How can a small protein grip a surface where acidic side chains lie among exposed aromatic rings? This site on YncG, an uncharacterized GST-like protein from Escherichia coli, poses that problem: covering a ring sheds water favourably, but covering a carboxylate is costly unless it finds a polar partner.

The target sequence: MIKVYGVPGWGSTISELMLTLADIPYQFVDVSGFDHEGASRELLKTLNPLCQVPTLALENDEIMTETAAIALMVLDRRPDLAPPVGRAERQLFQRLLVWLVANVYPTFTFADYPERWAPDAPEQLKKNVIEYRKSLYIWLNSQLTAEPYAFGEQLTLVDCYLCTMRTWGPGHEWFQDNATNISAIADAVCQLPKLQEVLKRNEII

Our starting minibinder, 80 residues long: SAEADRALRELIEKTEKYIEETGDEEKRRMLSEAVAELRYYLEHGEGVLSKILSAIFKAGGENETLMEYAKKAKRKAFRR

Predicted starting complex, target first:
Amino acid sequence: MIKVYGVPGWGSTISELMLTLADIPYQFVDVSGFDHEGASRELLKTLNPLCQVPTLALENDEIMTETAAIALMVLDRRPDLAPPVGRAERQLFQRLLVWLVANVYPTFTFADYPERWAPDAPEQLKKNVIEYRKSLYIWLNSQLTAEPYAFGEQLTLVDCYLCTMRTWGPGHEWFQDNATNISAIADAVCQLPKLQEVLKRNEII
Amino acid sequence: SAEADRALRELIEKTEKYIEETGDEEKRRMLSEAVAELRYYLEHGEGVLSKILSAIFKAGGENETLMEYAKKAKRKAFRR
Repeated sequence: MIKVYGVPGWGSTISELMLTLADIPYQFVDVSGFDHEGASRELLKTLNPLCQVPTLALENDEIMTETAAIALMVLDRRPDLAPPVGRAERQLFQRLLVWLVANVYPTFTFADYPERWAPDAPEQLKKNVIEYRKSLYIWLNSQLTAEPYAFGEQLTLVDCYLCTMRTWGPGHEWFQDNATNISAIADAVCQLPKLQEVLKRNEII
Repeated sequence: SAEADRALRELIEKTEKYIEETGDEEKRRMLSEAVAELRYYLEHGEGVLSKILSAIFKAGGENETLMEYAKKAKRKAFRR
């Protein structure tokens, strides 16, 4: 059985939603506190020297990290959770998957721990990165139509990102006011009966 | 978020209680400073929350109840 090492409501939620949609059984291992000295940190470092979540222990005891790599692993088993190969939407899906982890995701590291990157001006870095993140979401929102999901009627794995990340900064109210398509897509994912237990446990709903 | 703000306010309460109970003057000073910074953060949205919480983890580390509240606050406030 796959083990997902994570923190409720953090990036590990994205992987739990993907595994749940794919009918892949897993055990959640709560490593809250891993970013401070303690048992959670020592445990996580034995699996992943970068000490980040999500970290997956696969059934063969191999370690898998990176939410996008986990998404690709899920697609190997459930290719119907992305647009079909050969369709234009598949190229857009791949771009969006990479774009989210390469552009939006890093803004959380810089804004949440600005003292690590700009020890002489952490508040300036935090402020500028948050404004940059908002500009990224505004652009993404302009590229989407909620029908009801990012790629139409068929749910895909990038919708798991939108649903989860909608609960992160800048928050629900900001998305409702400034990124209405993303907000609507996230709302649609939050209604899926199959995801209710995982969404509640991760406080997405 | 409202949940993060509530968790931070609960953390303030537990930290203030420990400040009253500890006999360690240096811990009292460090925790009092962190509480003042948390209140400012909640009122103005300004400050570096990671540094503030780190100070609480360092100075309050012996108090298990305080550490559970600090972990909860970080979990709610640092969703990523």

The binder's third helix lies against target His36, Tyr113 and Glu115, while its fourth helix and tail reach target Trp10, Asp35 and Glu203. Every structure here is computed, and every verdict on binding is a prediction drawn from that model, not a measurement. Mutations are always in the binder, and each variant is compared with the baseline, the best design so far.

What is your best estimate: do Lys51Glu, Lys71Arg, Phe78Met and Arg80His together strengthen, weaken or preserve binding?

Prediction: They preserve it. Glu51 brings a like charge beside target Glu115, and Met78 loses contact with target Trp10. However, Arg71 reaches target Gly33, and His80 adds packing against target Trp10 and Trp168. Gains and losses may cancel, and we keep the starting design.

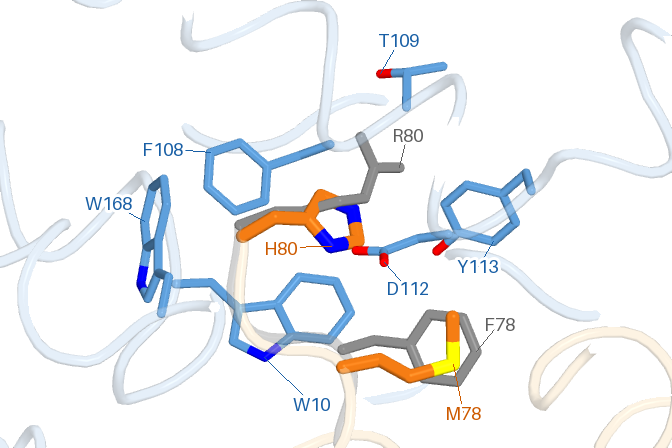
Arg80His and Phe78Met near target Trp10 and Tyr113, with old side chains gray, new ones orange and target residues blue. Dashes in these pictures mark polar contacts in a single prediction; the text counts only contacts that most of the models share.

Does the Glu3Tyr, Phe57Ser, Arg79Asn and Arg80Val variant retain, exceed or fall short of the baseline's binding?

Prediction: It falls far short and is dropped. In the baseline, Phe57 rests on target His36, Arg79 pairs with target Glu203, and Arg80 lies against target Phe108 and Tyr113. The variant cannot be placed reliably, so we can only suspect that it removes too many supports.

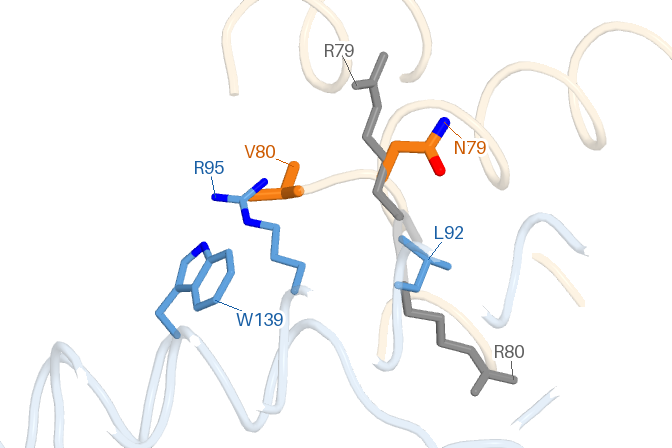
Arg80Val and Arg79Asn with target Leu92, Arg95 and Trp139, the old binder overlaid on the new pose.

Would you say Lys74Ser favours or disfavours binding?

Prediction: It strongly favours binding. On helix 4, lysine forms a salt bridge with target Asp35 and hydrogen bonds with target His36 and Tyr113, whereas serine hardly reaches the surface. Yet binder Ser54 now hydrogen-bonds to target His36, Phe57 meets target Gly33, and Val48 meets target Glu115. Perhaps the shorter side chain lets helix 3 settle closer. This becomes the baseline.

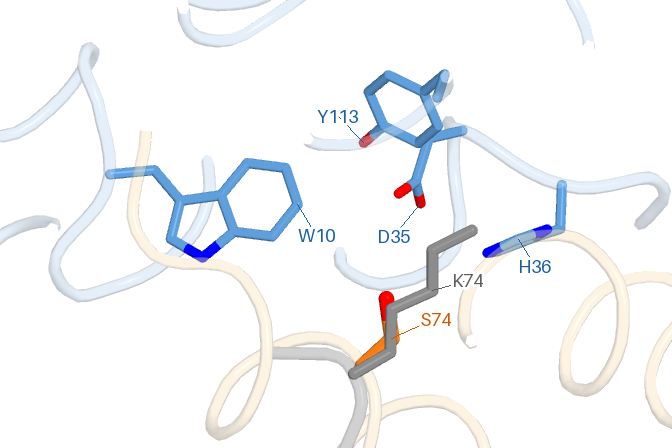
Lys74Ser among target Trp10, Asp35, His36 and Tyr113.

Does the Arg29Glu, Leu53Phe, Lys71Arg and Arg80His variant bind more tightly than the baseline?

Prediction: No, binding is weaker. Phe53 gains packing against target His36, and Arg71 against target Gly33, but His80 gives up a salt bridge to target Asp112. Position 29, on helix 2, has no lasting contact either way. These mixed changes identify no single culprit, and the baseline stays.

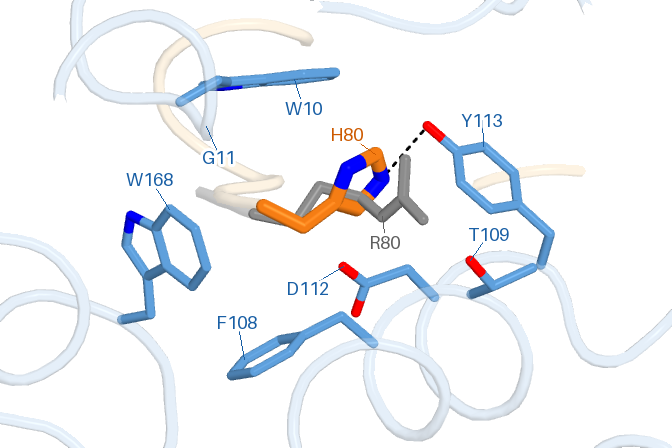
Arg80His beside target Trp10, Phe108 and Asp112.

Does Arg80His alone weaken the interaction?

Prediction: No, it is essentially unaffected. The last residue loses its salt bridge to target Asp112 but keeps its backbone bond to target Gly11, adding contact with target Trp168 and a hydrogen bond to target Tyr113. That bridge alone therefore seems unlikely to explain the previous loss. We keep Arg80.

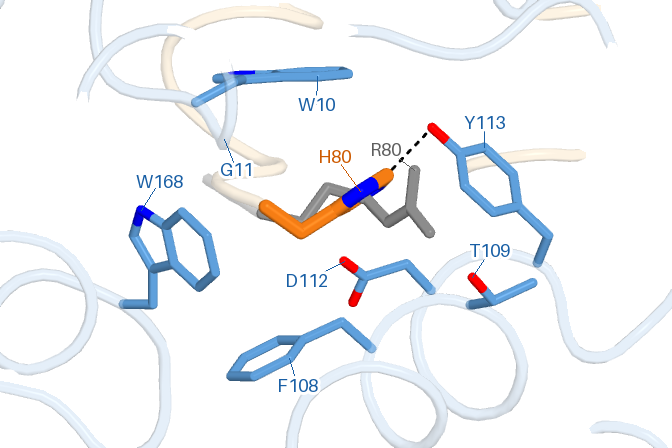
Arg80His with target Gly11, Asp112, Tyr113 and Trp168.

Would you expect Leu8Ile, Tyr40His, Lys51Met and Ser54Asp to strengthen, weaken or preserve binding?

Prediction: They weaken it greatly. Binder positions 8 and 40 lie off the interface, and Met51 still rests against target Glu115. Asp54, however, loses serine's hydrogen bond to target His36 and brings a carboxylate near target Glu37, while binder Phe57 leaves target Gly33. Position 54 is a plausible but unisolated cause. Nothing carries forward.

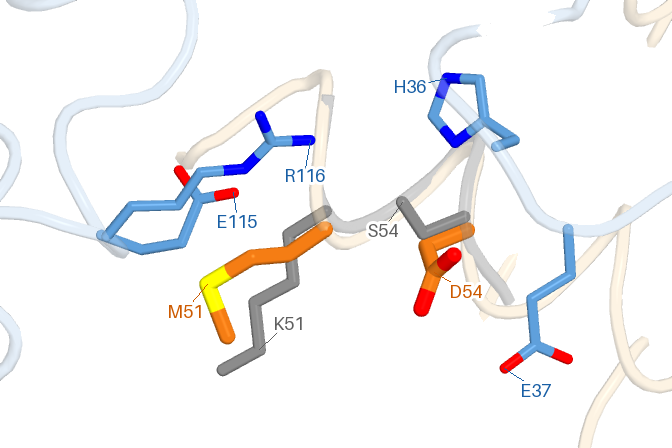
Ser54Asp and Lys51Met near target His36, Glu37 and Glu115.

With Arg6Glu, Arg28Lys, Lys71Glu and Ser74His, does binding match, exceed or fall short of the baseline?

Prediction: It falls far short. His74 restores hydrogen bonds to target His36 and Tyr113, yet the three contacts gained with Lys74Ser disappear, again suggesting that bulk here holds helix 3 away. Glu71 also loses packing against target Ser32, while binder positions 6 and 28 make no stable contact. The baseline stands.

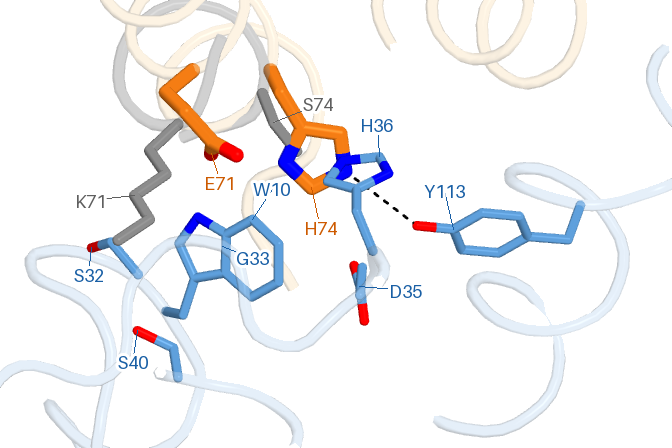
Ser74His and Lys71Glu beside target Ser32, Asp35 and His36.

Do Met30Ile, Gly61Ala, Lys71Arg and Ser74Asp favour or disfavour binding?

Prediction: They favour it. Arg71 extends its packing from target Ser32 to Gly33. Asp74 hydrogen-bonds to target His36 while remaining short, which may offset the like charge of nearby target Asp35. Ile30 and Ala61 have no steady partner on the target. We cannot divide the credit, and all four enter the baseline.

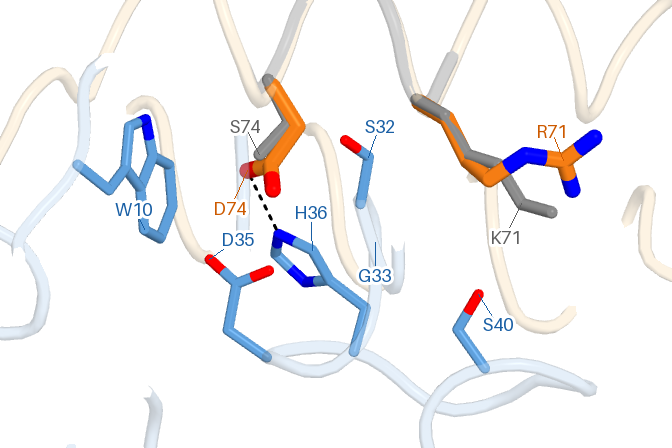
Ser74Asp and Lys71Arg with target Ser32, Gly33, Asp35 and His36.

Is binding tighter with Arg39Gln, Leu53Phe, Lys72Arg and Arg80His?

Prediction: No, it is essentially unchanged. Phe53 settles against target His36, and His80 reaches target Trp168 while trading the salt bridge with target Asp112 for a hydrogen bond. Binder Phe78 loses its backbone bond to target Trp10, and binder positions 39 and 72 remain out of contact. The exchanges seem to balance, so the baseline stays.

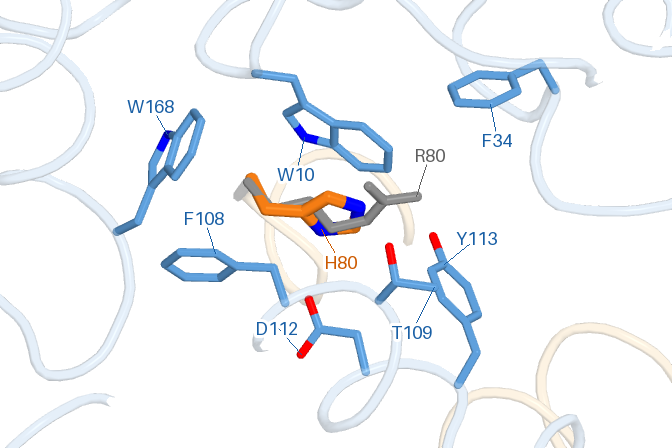
Arg80His near target Trp10, Asp112 and Trp168.

Does Ser54Tyr weaken the interaction?

Prediction: Yes, severely. On helix 3, serine hydrogen-bonds to target His36, which tyrosine only brushes. Binder Val48, Phe57 and Arg71 also lose packing against target Glu115, Gly33 and Ser32, respectively. Both side chains carry a hydroxyl, but tyrosine's probably sits too far out. Alongside the aspartate variant, this suggests a need for something small and neutral. Ser54 stays.

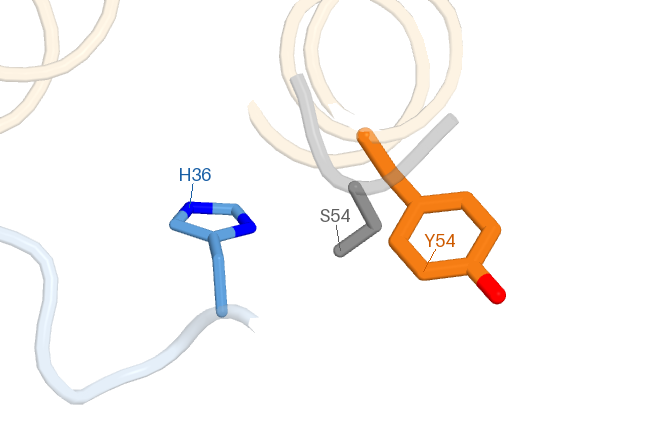
Ser54Tyr beside target His36.

By your estimate, does Phe57Tyr strengthen, weaken or preserve binding?

Prediction: It weakens binding greatly. This helix 3 ring still lies on target His36 but leaves target Gly33, and tail contacts shift, with binder Phe78 losing its backbone bond to target Trp10. The added hydroxyl may be hard to fit or hydrate against the target loop. We keep phenylalanine.

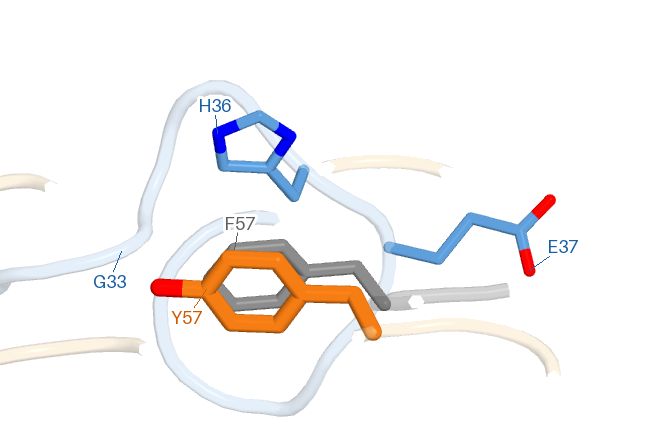
Phe57Tyr with target Gly33, His36 and Glu37.

Does the Ser50Lys, Lys76Arg, Phe78Arg and Arg79Tyr variant retain, exceed or fall short of baseline binding?

Prediction: It falls far short and is set aside. Lys50 and Arg78 make new salt bridges with target Asp35 and Asp112, and Arg76 keeps the one with target Glu203. But Ser50's hydrogen bonds to target Asp112 and Glu115 vanish, as do Arg79's to the backbone of target Asn202 and Glu203. Binder Val48 and Lys51 lose packing too. Added charge pairs apparently cannot replace that fit.

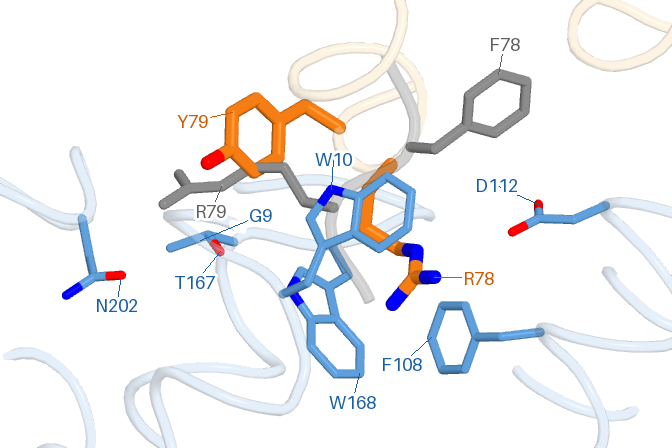
Arg79Tyr and Phe78Arg near target Trp10, Asp112 and Trp168, the old binder overlaid on the new pose.

What about Leu53Phe, Phe78Met and Arg80His: do they favour or disfavour binding?

Prediction: They favour it. Phe53 presses against target His36, which leucine only grazes, and flexible Met78 covers target Trp10, Asp112 and Tyr113. The tail rearranges: His80 leaves the aromatic cluster for target Lys126, while Arg79 leaves target Glu203 and meets Trp10. Each mutation has appeared before without a predicted gain, so the combination or its background may matter. All three join the baseline.

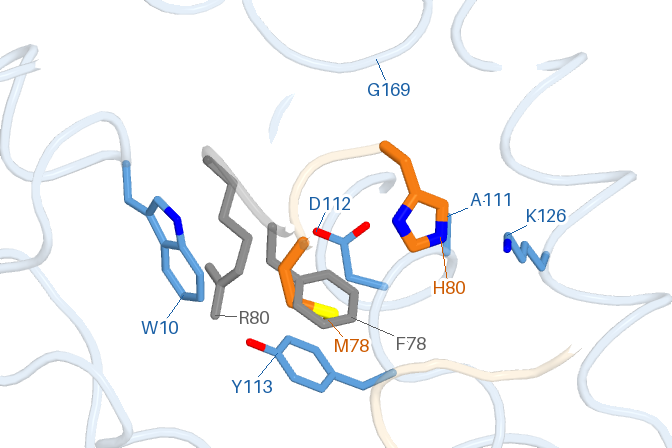
Arg80His and Phe78Met with target Trp10, Tyr113 and Lys126, the old binder overlaid on the new pose.

Does the Glu3Tyr, Asp74Met and Arg75Tyr variant bind more tightly than the baseline?

Prediction: No, binding is far weaker. It removes a like charge near target Glu203, but also replaces Asp74, which bonds to target His36, and Arg75, which lies across target Val7 and Pro8. Bulk at position 74 is again a suspect, though without a trustworthy pose we cannot inspect the new contacts. The baseline stands.

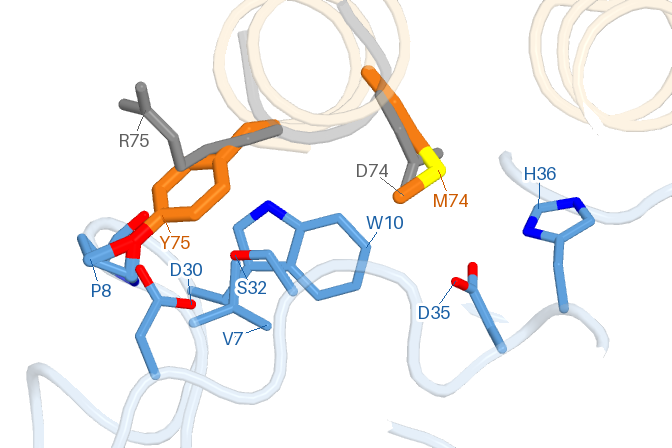
Arg75Tyr and Asp74Met with target Val7, Pro8, Trp10 and His36.

Does the reversion Ala61Gly weaken the interaction?

Prediction: No, it is essentially unaffected. Neither residue in this binder loop holds a target contact, although Arg75 and Arg79 pick up contacts elsewhere. Alanine thus probably contributes little to the earlier gain, but it stays in the baseline.

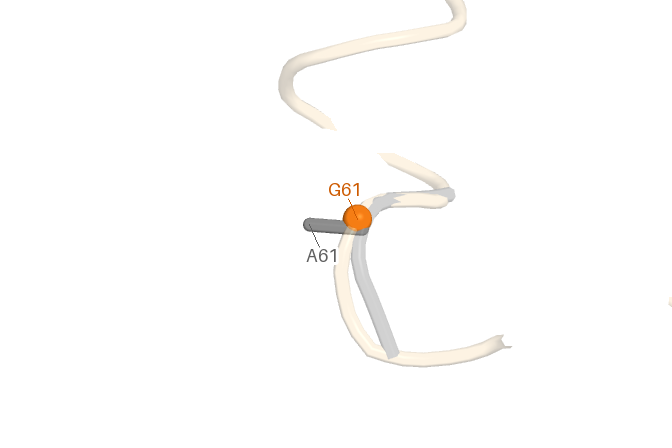
Ala61Gly, with no target residue near enough to draw.

Do you estimate that Glu46Asn, Lys51Tyr, Lys58His and His80Asn strengthen, weaken or preserve binding?

Prediction: They weaken it slightly. Asn46 still skims target Glu123, and Tyr51 still rests on target Glu115. His58 gains a hydrogen bond to target Glu37, while Asn80 exchanges target Lys126 for Trp10, Gly11 and Asp112. These contacts do not explain the small loss, and the variant is dropped.

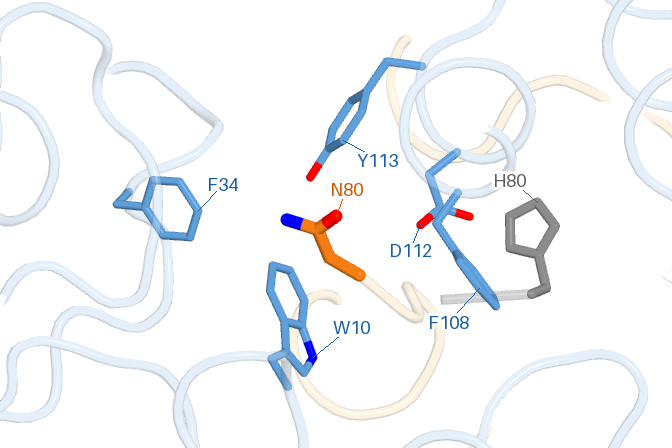
His80Asn near target Trp10, Asp112 and Tyr113, the old binder overlaid on the new pose.

The best design overall carries Met30Ile, Leu53Phe, Gly61Ala, Lys71Arg, Lys74Asp, Phe78Met and Arg80His. Its interface is modelled with confidence, and its predicted binding is far stronger than the starting design's.

Its sequence: SAEADRALRELIEKTEKYIEETGDEEKRRILSEAVAELRYYLEHGEGVLSKIFSAIFKAGAENETLMEYARKADRKAMRH

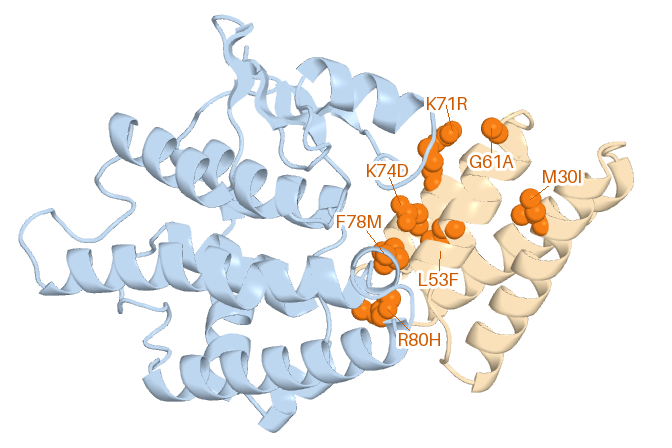
The final complex, with the target pale blue, the binder pale orange and side chains changed from the start as orange spheres.

So what does this target want? The predictions favour a close fit around its loop from Ser32 to His36: a small, neutral hydrogen-bonding serine at binder position 54, phenylalanine rather than tyrosine at 57, and a short serine or aspartate at 74. Binder Phe53 and Arg71 add packing there, though neither is tested alone.

Elsewhere, they favour keeping binder Val48 and Ser50 against target Glu115, Arg75 across target Val7 and Pro8, and a hydrophobic residue at 78 beside Arg79 near target Trp10, although the evidence comes only from contacts and grouped mutations. Binder position 80 accepts arginine or histidine. Avoid bulk at 54 and 74, and distrust any new salt bridge that costs the neighbouring residues their packing.